# Side-chain recognition between a minibinder and a sulfotransferase family protein

A binder for this site, on a sulfotransferase family protein from Alphaproteobacteria, has to satisfy several kinds of chemistry at once. Small and aliphatic residues share the surface with aromatic rings, backbone polar groups and charges of both signs. The problem is to cover the nonpolar parts without depriving the polar ones of water or of a hydrogen-bonding partner.

Target sequence: MTIRVCLWSGPRNISTAMMRSWENRPDCEVWDEPFYGPYLLQTGLDHPGRDHILQTVPLDAVAIASQCAGDAPNGSPIFFQKHMAQHMLPGFRHEWLGVCRHIFLIRNPAEVAASFAATTGSATADDLGSAIQHDLYNLTCRISGYSWPVIEGIDVLRDPEGMLRKVCAAIDVPFDDAMLSWPAGKRDSDGPWADWWYSRVEASTGFEPPRASPHDFPGTLKSVVETCRPHYEALRSVKLT

Starting minibinder, 67 residues: NFRLNRAALEFSILILVDPEKAEELLKKYRAALEKLAEESGSPEVAKKAAELIEYLQKEYEEVKASQ

Here is the predicted structure of the unmutated complex.
Amino acid sequence: MTIRVCLWSGPRNISTAMMRSWENRPDCEVWDEPFYGPYLLQTGLDHPGRDHILQTVPLDAVAIASQCAGDAPNGSPIFFQKHMAQHMLPGFRHEWLGVCRHIFLIRNPAEVAASFAATTGSATADDLGSAIQHDLYNLTCRISGYSWPVIEGIDVLRDPEGMLRKVCAAIDVPFDDAMLSWPAGKRDSDGPWADWWYSRVEASTGFEPPRASPHDFPGTLKSVVETCRPHYEALRSVKLT
Amino acid sequence: NFRLNRAALEFSILILVDPEKAEELLKKYRAALEKLAEESGSPEVAKKAAELIEYLQKEYEEVKASQ
Repeated sequence: MTIRVCLWSGPRNISTAMMRSWENRPDCEVWDEPFYGPYLLQTGLDHPGRDHILQTVPLDAVAIASQCAGDAPNGSPIFFQKHMAQHMLPGFRHEWLGVCRHIFLIRNPAEVAASFAATTGSATADDLGSAIQHDLYNLTCRISGYSWPVIEGIDVLRDPEGMLRKVCAAIDVPFDDAMLSWPAGKRDSDGPWADWWYSRVEASTGFEPPRASPHDFPGTLKSVVETCRPHYEALRSVKLT
Repeated sequence: NFRLNRAALEFSILILVDPEKAEELLKKYRAALEKLAEESGSPEVAKKAAELIEYLQKEYEEVKASQ
């Protein structure tokens, strides 16, 4: 029986480190951001490498949902899928979520906004995906009749083994010590956007201690942060501790 | 009961999504429920598993009849 694990995160979190962690399990295959292609196609957003991404990855959201509900490509017992919550556009099918187990990875929206200010400069509330992530939490819990785990990125960095053991228990997957470290370098499993975004994780071999996270952000992002904050706080209120 | 309820829910979704695999899915999920019952050693879990297996059989027959 394939165990399908979906990690739902917004941008500027530790989701790629989480994917490295899960992929290092000998029983696990990963899929990097399955819905990014359809997201870019339908929104028209000019993200770095847009044309190359659209030529390289699947673009049919219905077919992608079917694959997310399927077996891992090489028959691994665990099929881990790293999802961005904001990629789940209105009108995408949700039935496949019922055959998956879910993890919701959150970060303080002020810290996310500070990260945007340091790199790309602007973002919308939809780009952060907090409302969509909150909706997905409620939907997946309703479909299953189960309360899926919420984890905050900084808590994982403070105690990776402790938090990963709690996550695994919450989704009924055995913990594996292989999750605590990984070889440095690129992965064939990384999406084609890795050249723009993954240099830091490519240099890593495990979870690094939390850095001081700036939460000063430009006033132009104040509305975005305040729009996202109620969703973040709602999810934070039920996080694993 | 988490694992029992998960298996039953997965079957109910997958048999509707891919009815061509209905017989394969029934065999697979029936075996999974039987294994869970055996591993538990609990008469209560074994009773629940048997109830779910009968339910899976009924869902299979409904899908087969609609084809």

Every structure and binding outcome described here is computed rather than measured. Each variant makes one substitution in the incumbent, the best binder up to that point, and is judged against it.

Variant 1. A32M lengthens an alanine in the binder's second helix that rests against target M1. The calculations indicate that the substitution disfavors complex formation. No reliable bound arrangement emerges, so there are no new contacts to interpret, although one possibility is that the position has little room for a long side chain. A32 is kept.

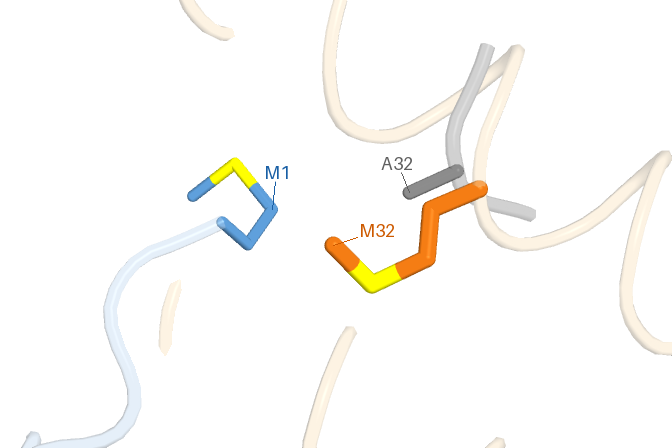
A32M beside target M1, with the old side chain in gray, the new one in orange and the target residue in blue. Only one of the repeated predictions is pictured each time, with dashes for its possible hydrogen bonds; a bond that most other predictions lack is treated as absent in the text.

Variant 2. F2N puts a short amide in place of a ring in the binder's first helix that lies against target Y146, W148 and D172. With this substitution, the target is predicted to find the binder a far looser partner. The complex cannot be modelled with confidence. Asparagine may be too short to maintain contact with the target's aromatic side chains, and F2 stays.

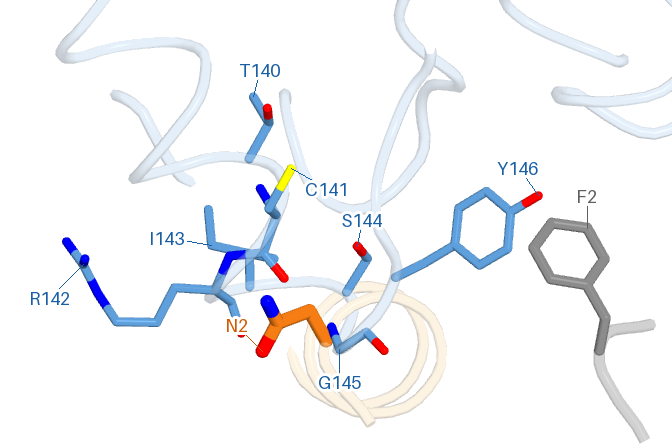
F2N, laid onto the incumbent's pose, with target residues T140 through Y146.

Variant 3. Y29F removes the hydroxyl from a second-helix tyrosine that touches target M1. In terms of predicted binding, this is a step backward from the incumbent. The binder's placement becomes uncertain, and since the tyrosine shows no hydrogen bond to the target, the contacts do not explain the loss. The starting design remains the incumbent.

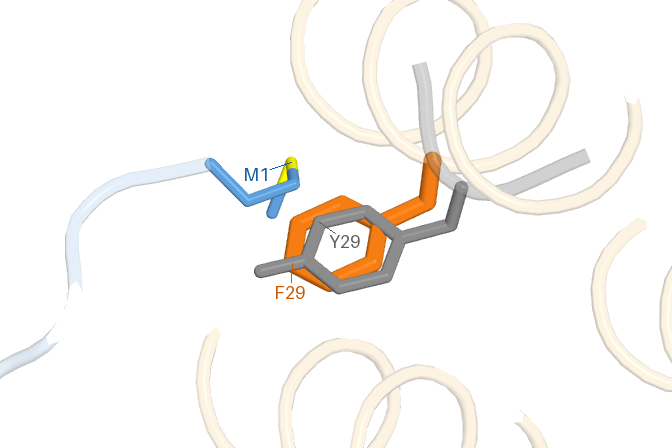
Y29F next to target M1.

Variant 4. R6E reverses the charge of a first-helix arginine that hydrogen-bonds to the backbone of target G98 and C100, leans on W148 and sits near the positive R101. By calculation, the substitution works against complex formation, and it is set aside. No dependable pose results. Glutamate might seem to suit target R101, but its carboxylate could be poorly accommodated beside backbone carbonyl oxygens and an aromatic ring.

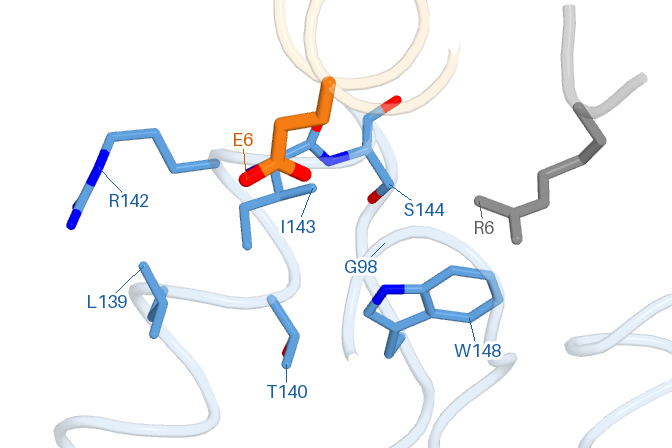
R6E, laid onto the incumbent's pose, with target residues including G98, S144 and W148.

Variant 5. V17I adds one carbon to a first-helix valine that has no persistent contact with the target. Once this substitution is built in, the target is expected to find the binder a much tighter partner. I17 reaches target W96. The likely reason is that isoleucine keeps the branched, nonpolar character of valine while extending just far enough to bury surface against the tryptophan. This variant becomes the incumbent.

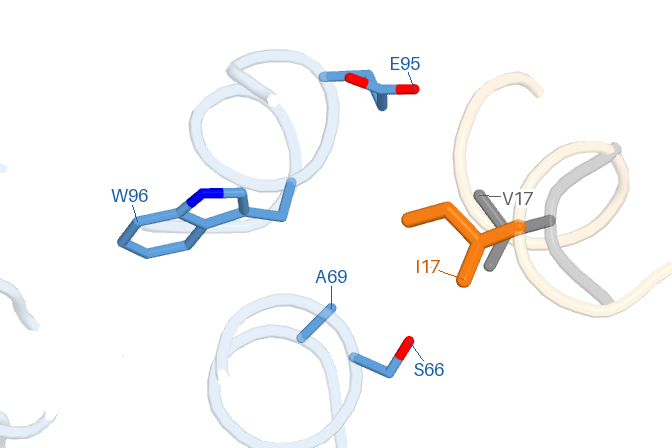
V17I with target S66, A69, E95 and W96.

Variant 6. D18F places an aromatic ring in the binder's loop, where the aspartate makes no lasting contact with the target. For predicted binding, it is an improvement over the incumbent. F18 lies across target S66, A69 and G70, small residues that plausibly let a flat ring approach closely. Binder L14 also gains target A69 and binder I17 gains target S66, while a salt bridge that the incumbent makes from E10 to target R4 is lost. D18F is carried forward with V17I.

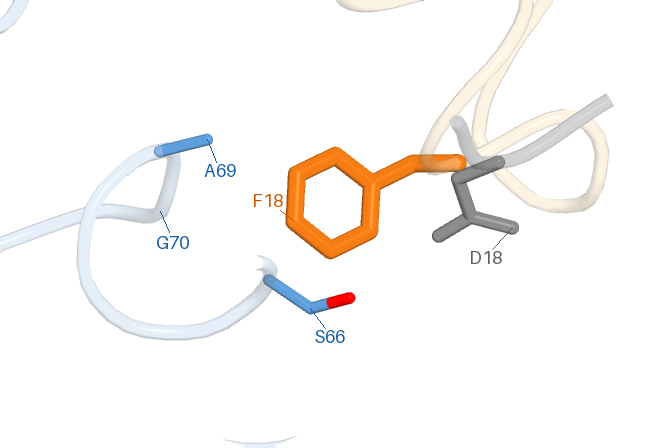
D18F with target S66, A69 and G70.

Variant 7. R6M removes the charge of the arginine that, in this incumbent, hydrogen-bonds to target S144 and the backbone of G98 and C100 while resting on W148. The calculations find the substitution neutral toward complex formation. M6 keeps only the contact with target W148. Relief from repulsion by target R101, along with a lower cost of shedding water, may offset the missing hydrogen bonds. The incumbent retains R6.

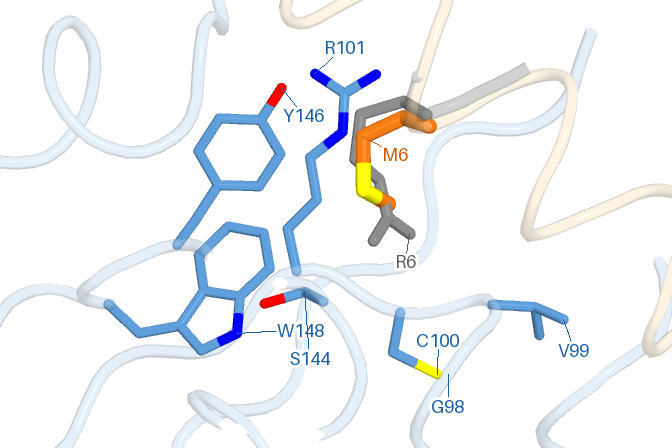
R6M among target residues including G98, C100, R101, S144 and W148.

Variant 8. Y29F again takes the hydroxyl from the tyrosine beside target M1, now in a binder carrying I17 and F18. The target is predicted to find this an essentially unchanged partner. F29 still touches target M1, so the ring appears sufficient here. The contrast with variant 3 suggests that better packing elsewhere can absorb a change that unsettles a more marginal complex. Y29 is kept.

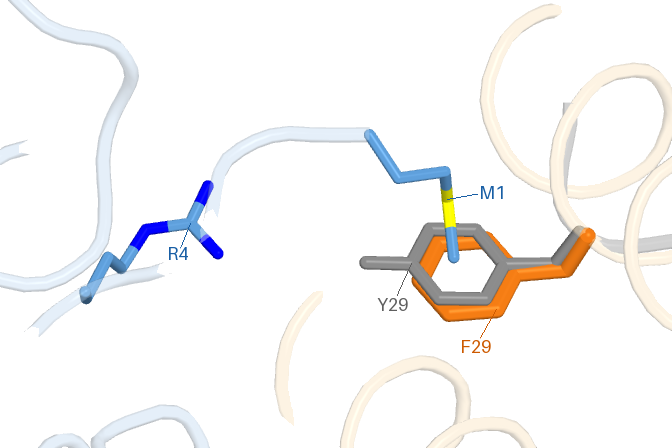
Y29F with target M1 and R4.

Variant 9. R3H replaces a first-helix arginine that lies against target D172 and forms a salt bridge with it. In modelled binding, the variant falls behind the incumbent. H3 still touches the aspartate, but the salt bridge is gone, and binder F2 loses target W148 and D172. Histidine is shorter and mostly uncharged at neutral pH, which probably makes it a poorer partner for the carboxylate.

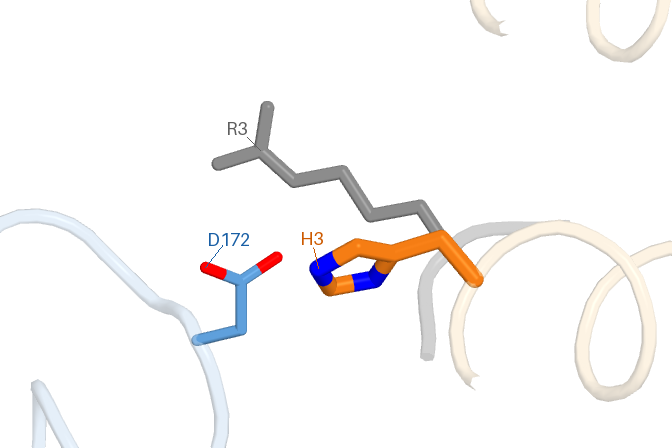
R3H beside target D172.

Variant 10. R3N exchanges the same arginine, paired with target D172, for a neutral amide. Complex formation is computed to be less favorable. N3 only grazes the aspartate, binder F2 again parts from target W148 and D172, and binder R6 loses its hydrogen bond to target G98. Both substitutions at this position point to a need for reach and positive charge, and R3 stays.

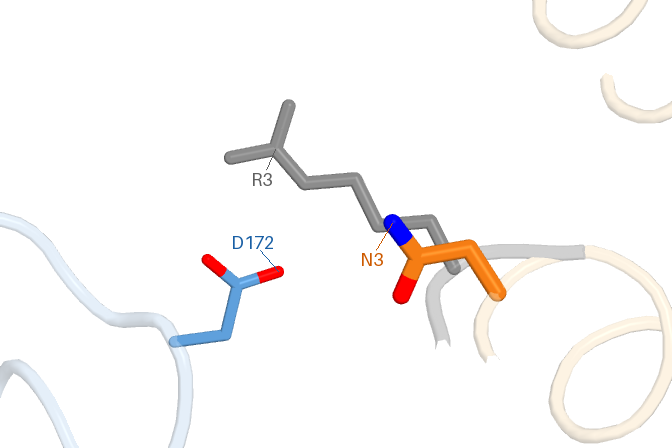
R3N beside target D172.

Variant 11. K28E reverses the charge of a second-helix lysine that rests on target M1. So altered, the binder is expected to be neither a tighter nor a looser partner. E28 keeps that contact and adds a hydrogen bond to the backbone of target M1. Elsewhere, binder R6 meets target R101 and forms a salt bridge with D172, while binder F2 and R3 lose packing against that aspartate and F2 also leaves target W148. Gains and losses appear to cancel, and K28 is retained.

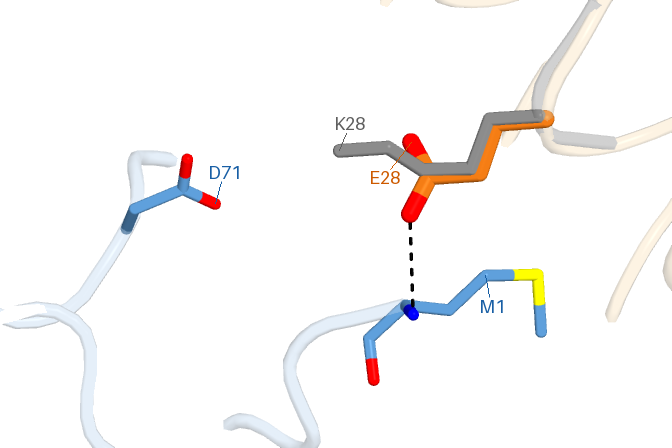
K28E with target M1 and D71.

Variant 12. L9E introduces a carboxylate at a first-helix leucine that, in the incumbent, only brushes target G98, I143 and S144. As far as predicted binding goes, this is a setback, and L9 stays. E9 makes just a glancing contact with target S144. Such light contacts explain little, but a charge partly shielded from water with no countercharge nearby could be costly.

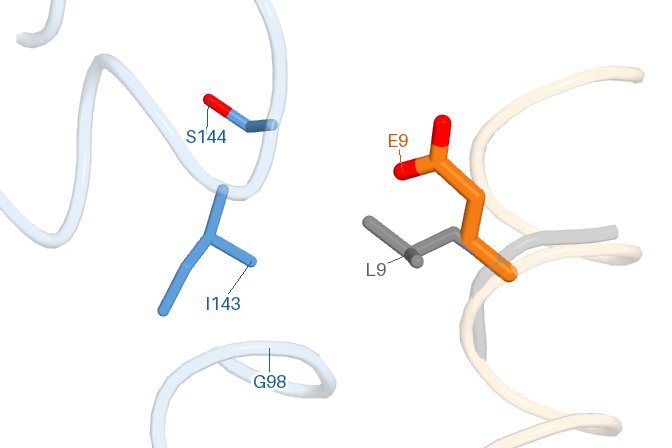
L9E with target G98, I143 and S144.

Variant 13. F18I trades the loop ring that covers target S66, A69 and G70 for a branched aliphatic group. The calculations indicate that the exchange disfavors the complex. I18 finds no consistent contact, and the return of the salt bridge from binder E10 to target R4 does not compensate. Nonpolar character alone seems insufficient without the reach and flat face of phenylalanine.

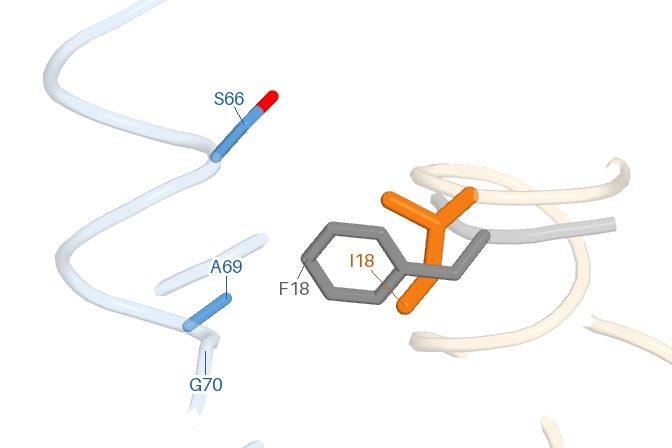
F18I with target S66, A69 and G70.

Variant 14. L14R gives a positive charge to a first-helix position that sits against target A69 and V99. The target is predicted to hold this partner about as tightly as the incumbent. R14 still touches target V99, hydrogen-bonds to the backbone of A69 and forms a salt bridge with D71, while binder E10 pairs with target R4. However, R14 also lies against that same positive R4, and repulsion and desolvation may consume what the new bonds provide. L14 is kept.

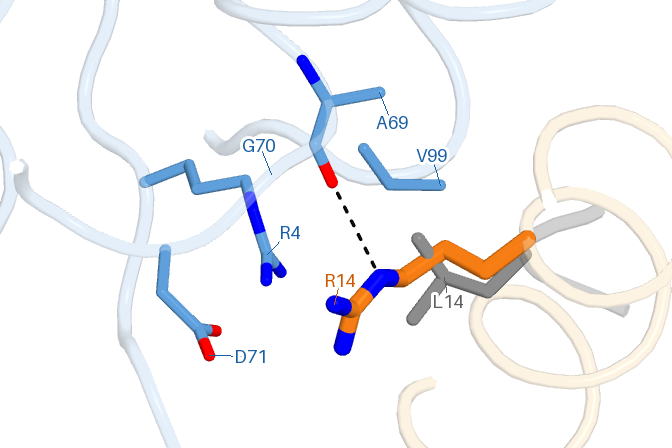
L14R with target R4, A69, G70, D71 and V99.

Variant 15. F2Q substitutes glutamine for the ring that contacts target Y146, W148 and D172. In terms of predicted binding, it is neither a gain nor a loss. Q2 keeps only target Y146. Binder R6 exchanges its backbone hydrogen bonds for contact with target R101 and a salt bridge to D172, against which binder R3 no longer packs. Glutamine's extra length may explain the contrast with F2N, but so may the presence of I17 and F18. F2 remains.

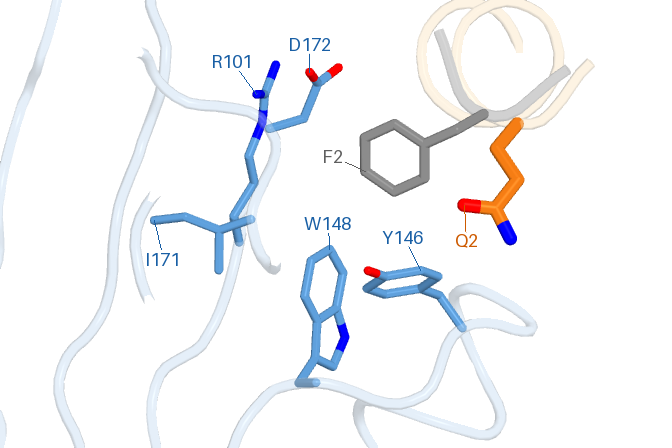
F2Q with target R101, Y146, W148, I171 and D172.

Variant 16. F18E puts an acidic side chain in place of the ring lying over target S66, A69 and G70. By calculation, complex formation suffers. E18 does not settle against the target, and binder I17 loses target S66, although binder E10 regains its salt bridge to target R4. Like the original aspartate, glutamate probably prefers water to this uncharged patch, and F18 is retained.

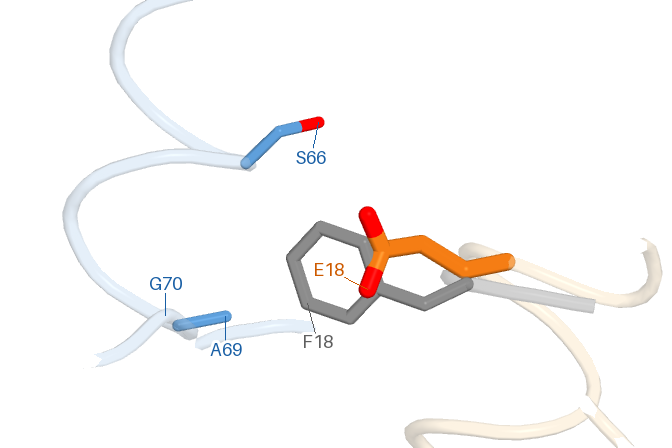
F18E with target S66, A69 and G70.

Variant 17. E10M replaces a first-helix glutamate, in contact with target V99, with a nonpolar chain of similar size. If this substitution is made, the target is expected to find the binder a much looser partner. No trustworthy bound structure is obtained. The contact with valine does not account for so large a loss, but the negative charge may complement nearby target R4 and R101 even without a steady salt bridge.

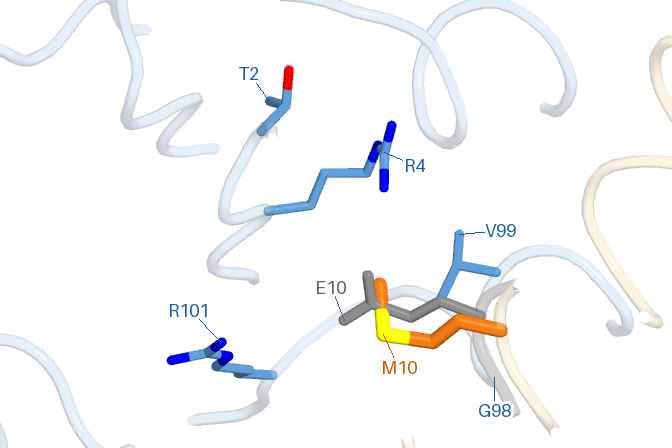
E10M with target T2, R4, G98, V99 and R101.

Variant 18. E10S shortens the same glutamate, resting on target V99, to a small polar residue. In computed binding, it is a step down from the incumbent. S10 still touches target V99, so preserving that contact is not enough. Both replacements remove the carboxylate, which supports an electrostatic role for E10 without proving one. The incumbent stands.

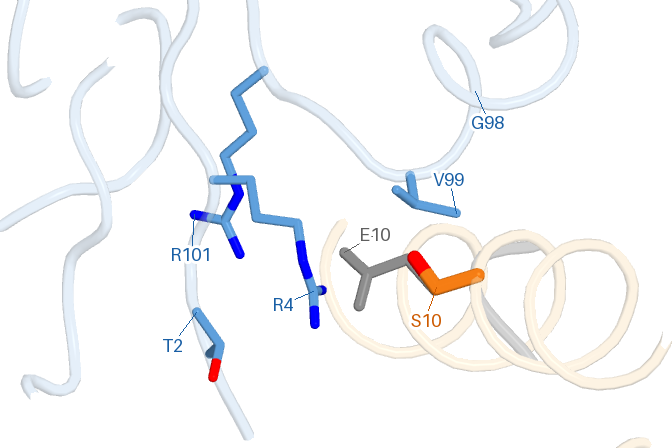
E10S with target T2, R4, G98, V99 and R101.

The best design overall is variant 6, which carries V17I and D18F. Its interface is modelled with confidence, and it is predicted to bind far better than the starting design.

Final sequence: NFRLNRAALEFSILILIFPEKAEELLKKYRAALEKLAEESGSPEVAKKAAELIEYLQKEYEEVKASQ

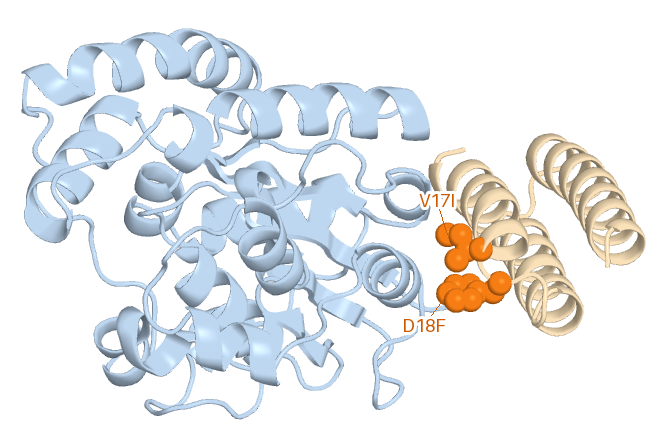
The whole final complex, with the target in pale blue, the binder in pale orange and the substituted side chains I17 and F18 as orange spheres.

The predictions favor a binder whose first helix and adjoining loop carry most of the interface. The gains come from nonpolar side chains of suitable shape: isoleucine at position 17 against target W96, and phenylalanine at 18 over target S66, A69 and G70. Binder I13 and L14 cover target V99. Two binder charges are worth preserving, the arginine at 3 that pairs with target D172 and the glutamate at 10 near target R4.

Other binder positions allow more latitude once I17 and F18 are present. Taken one at a time, position 2 accepts phenylalanine or glutamine, 6 arginine or methionine, 14 leucine or arginine, 28 lysine or glutamate, and 29 tyrosine or phenylalanine. Added polar bonds at 14 and 28 bring no net predicted benefit. The predictions weigh against acidic residues at 6, 9 and 18, isoleucine at 18, and loss of charge at 3 or 10. At least in the starting design, they also disfavor asparagine at 2, phenylalanine at 29 and methionine at 32.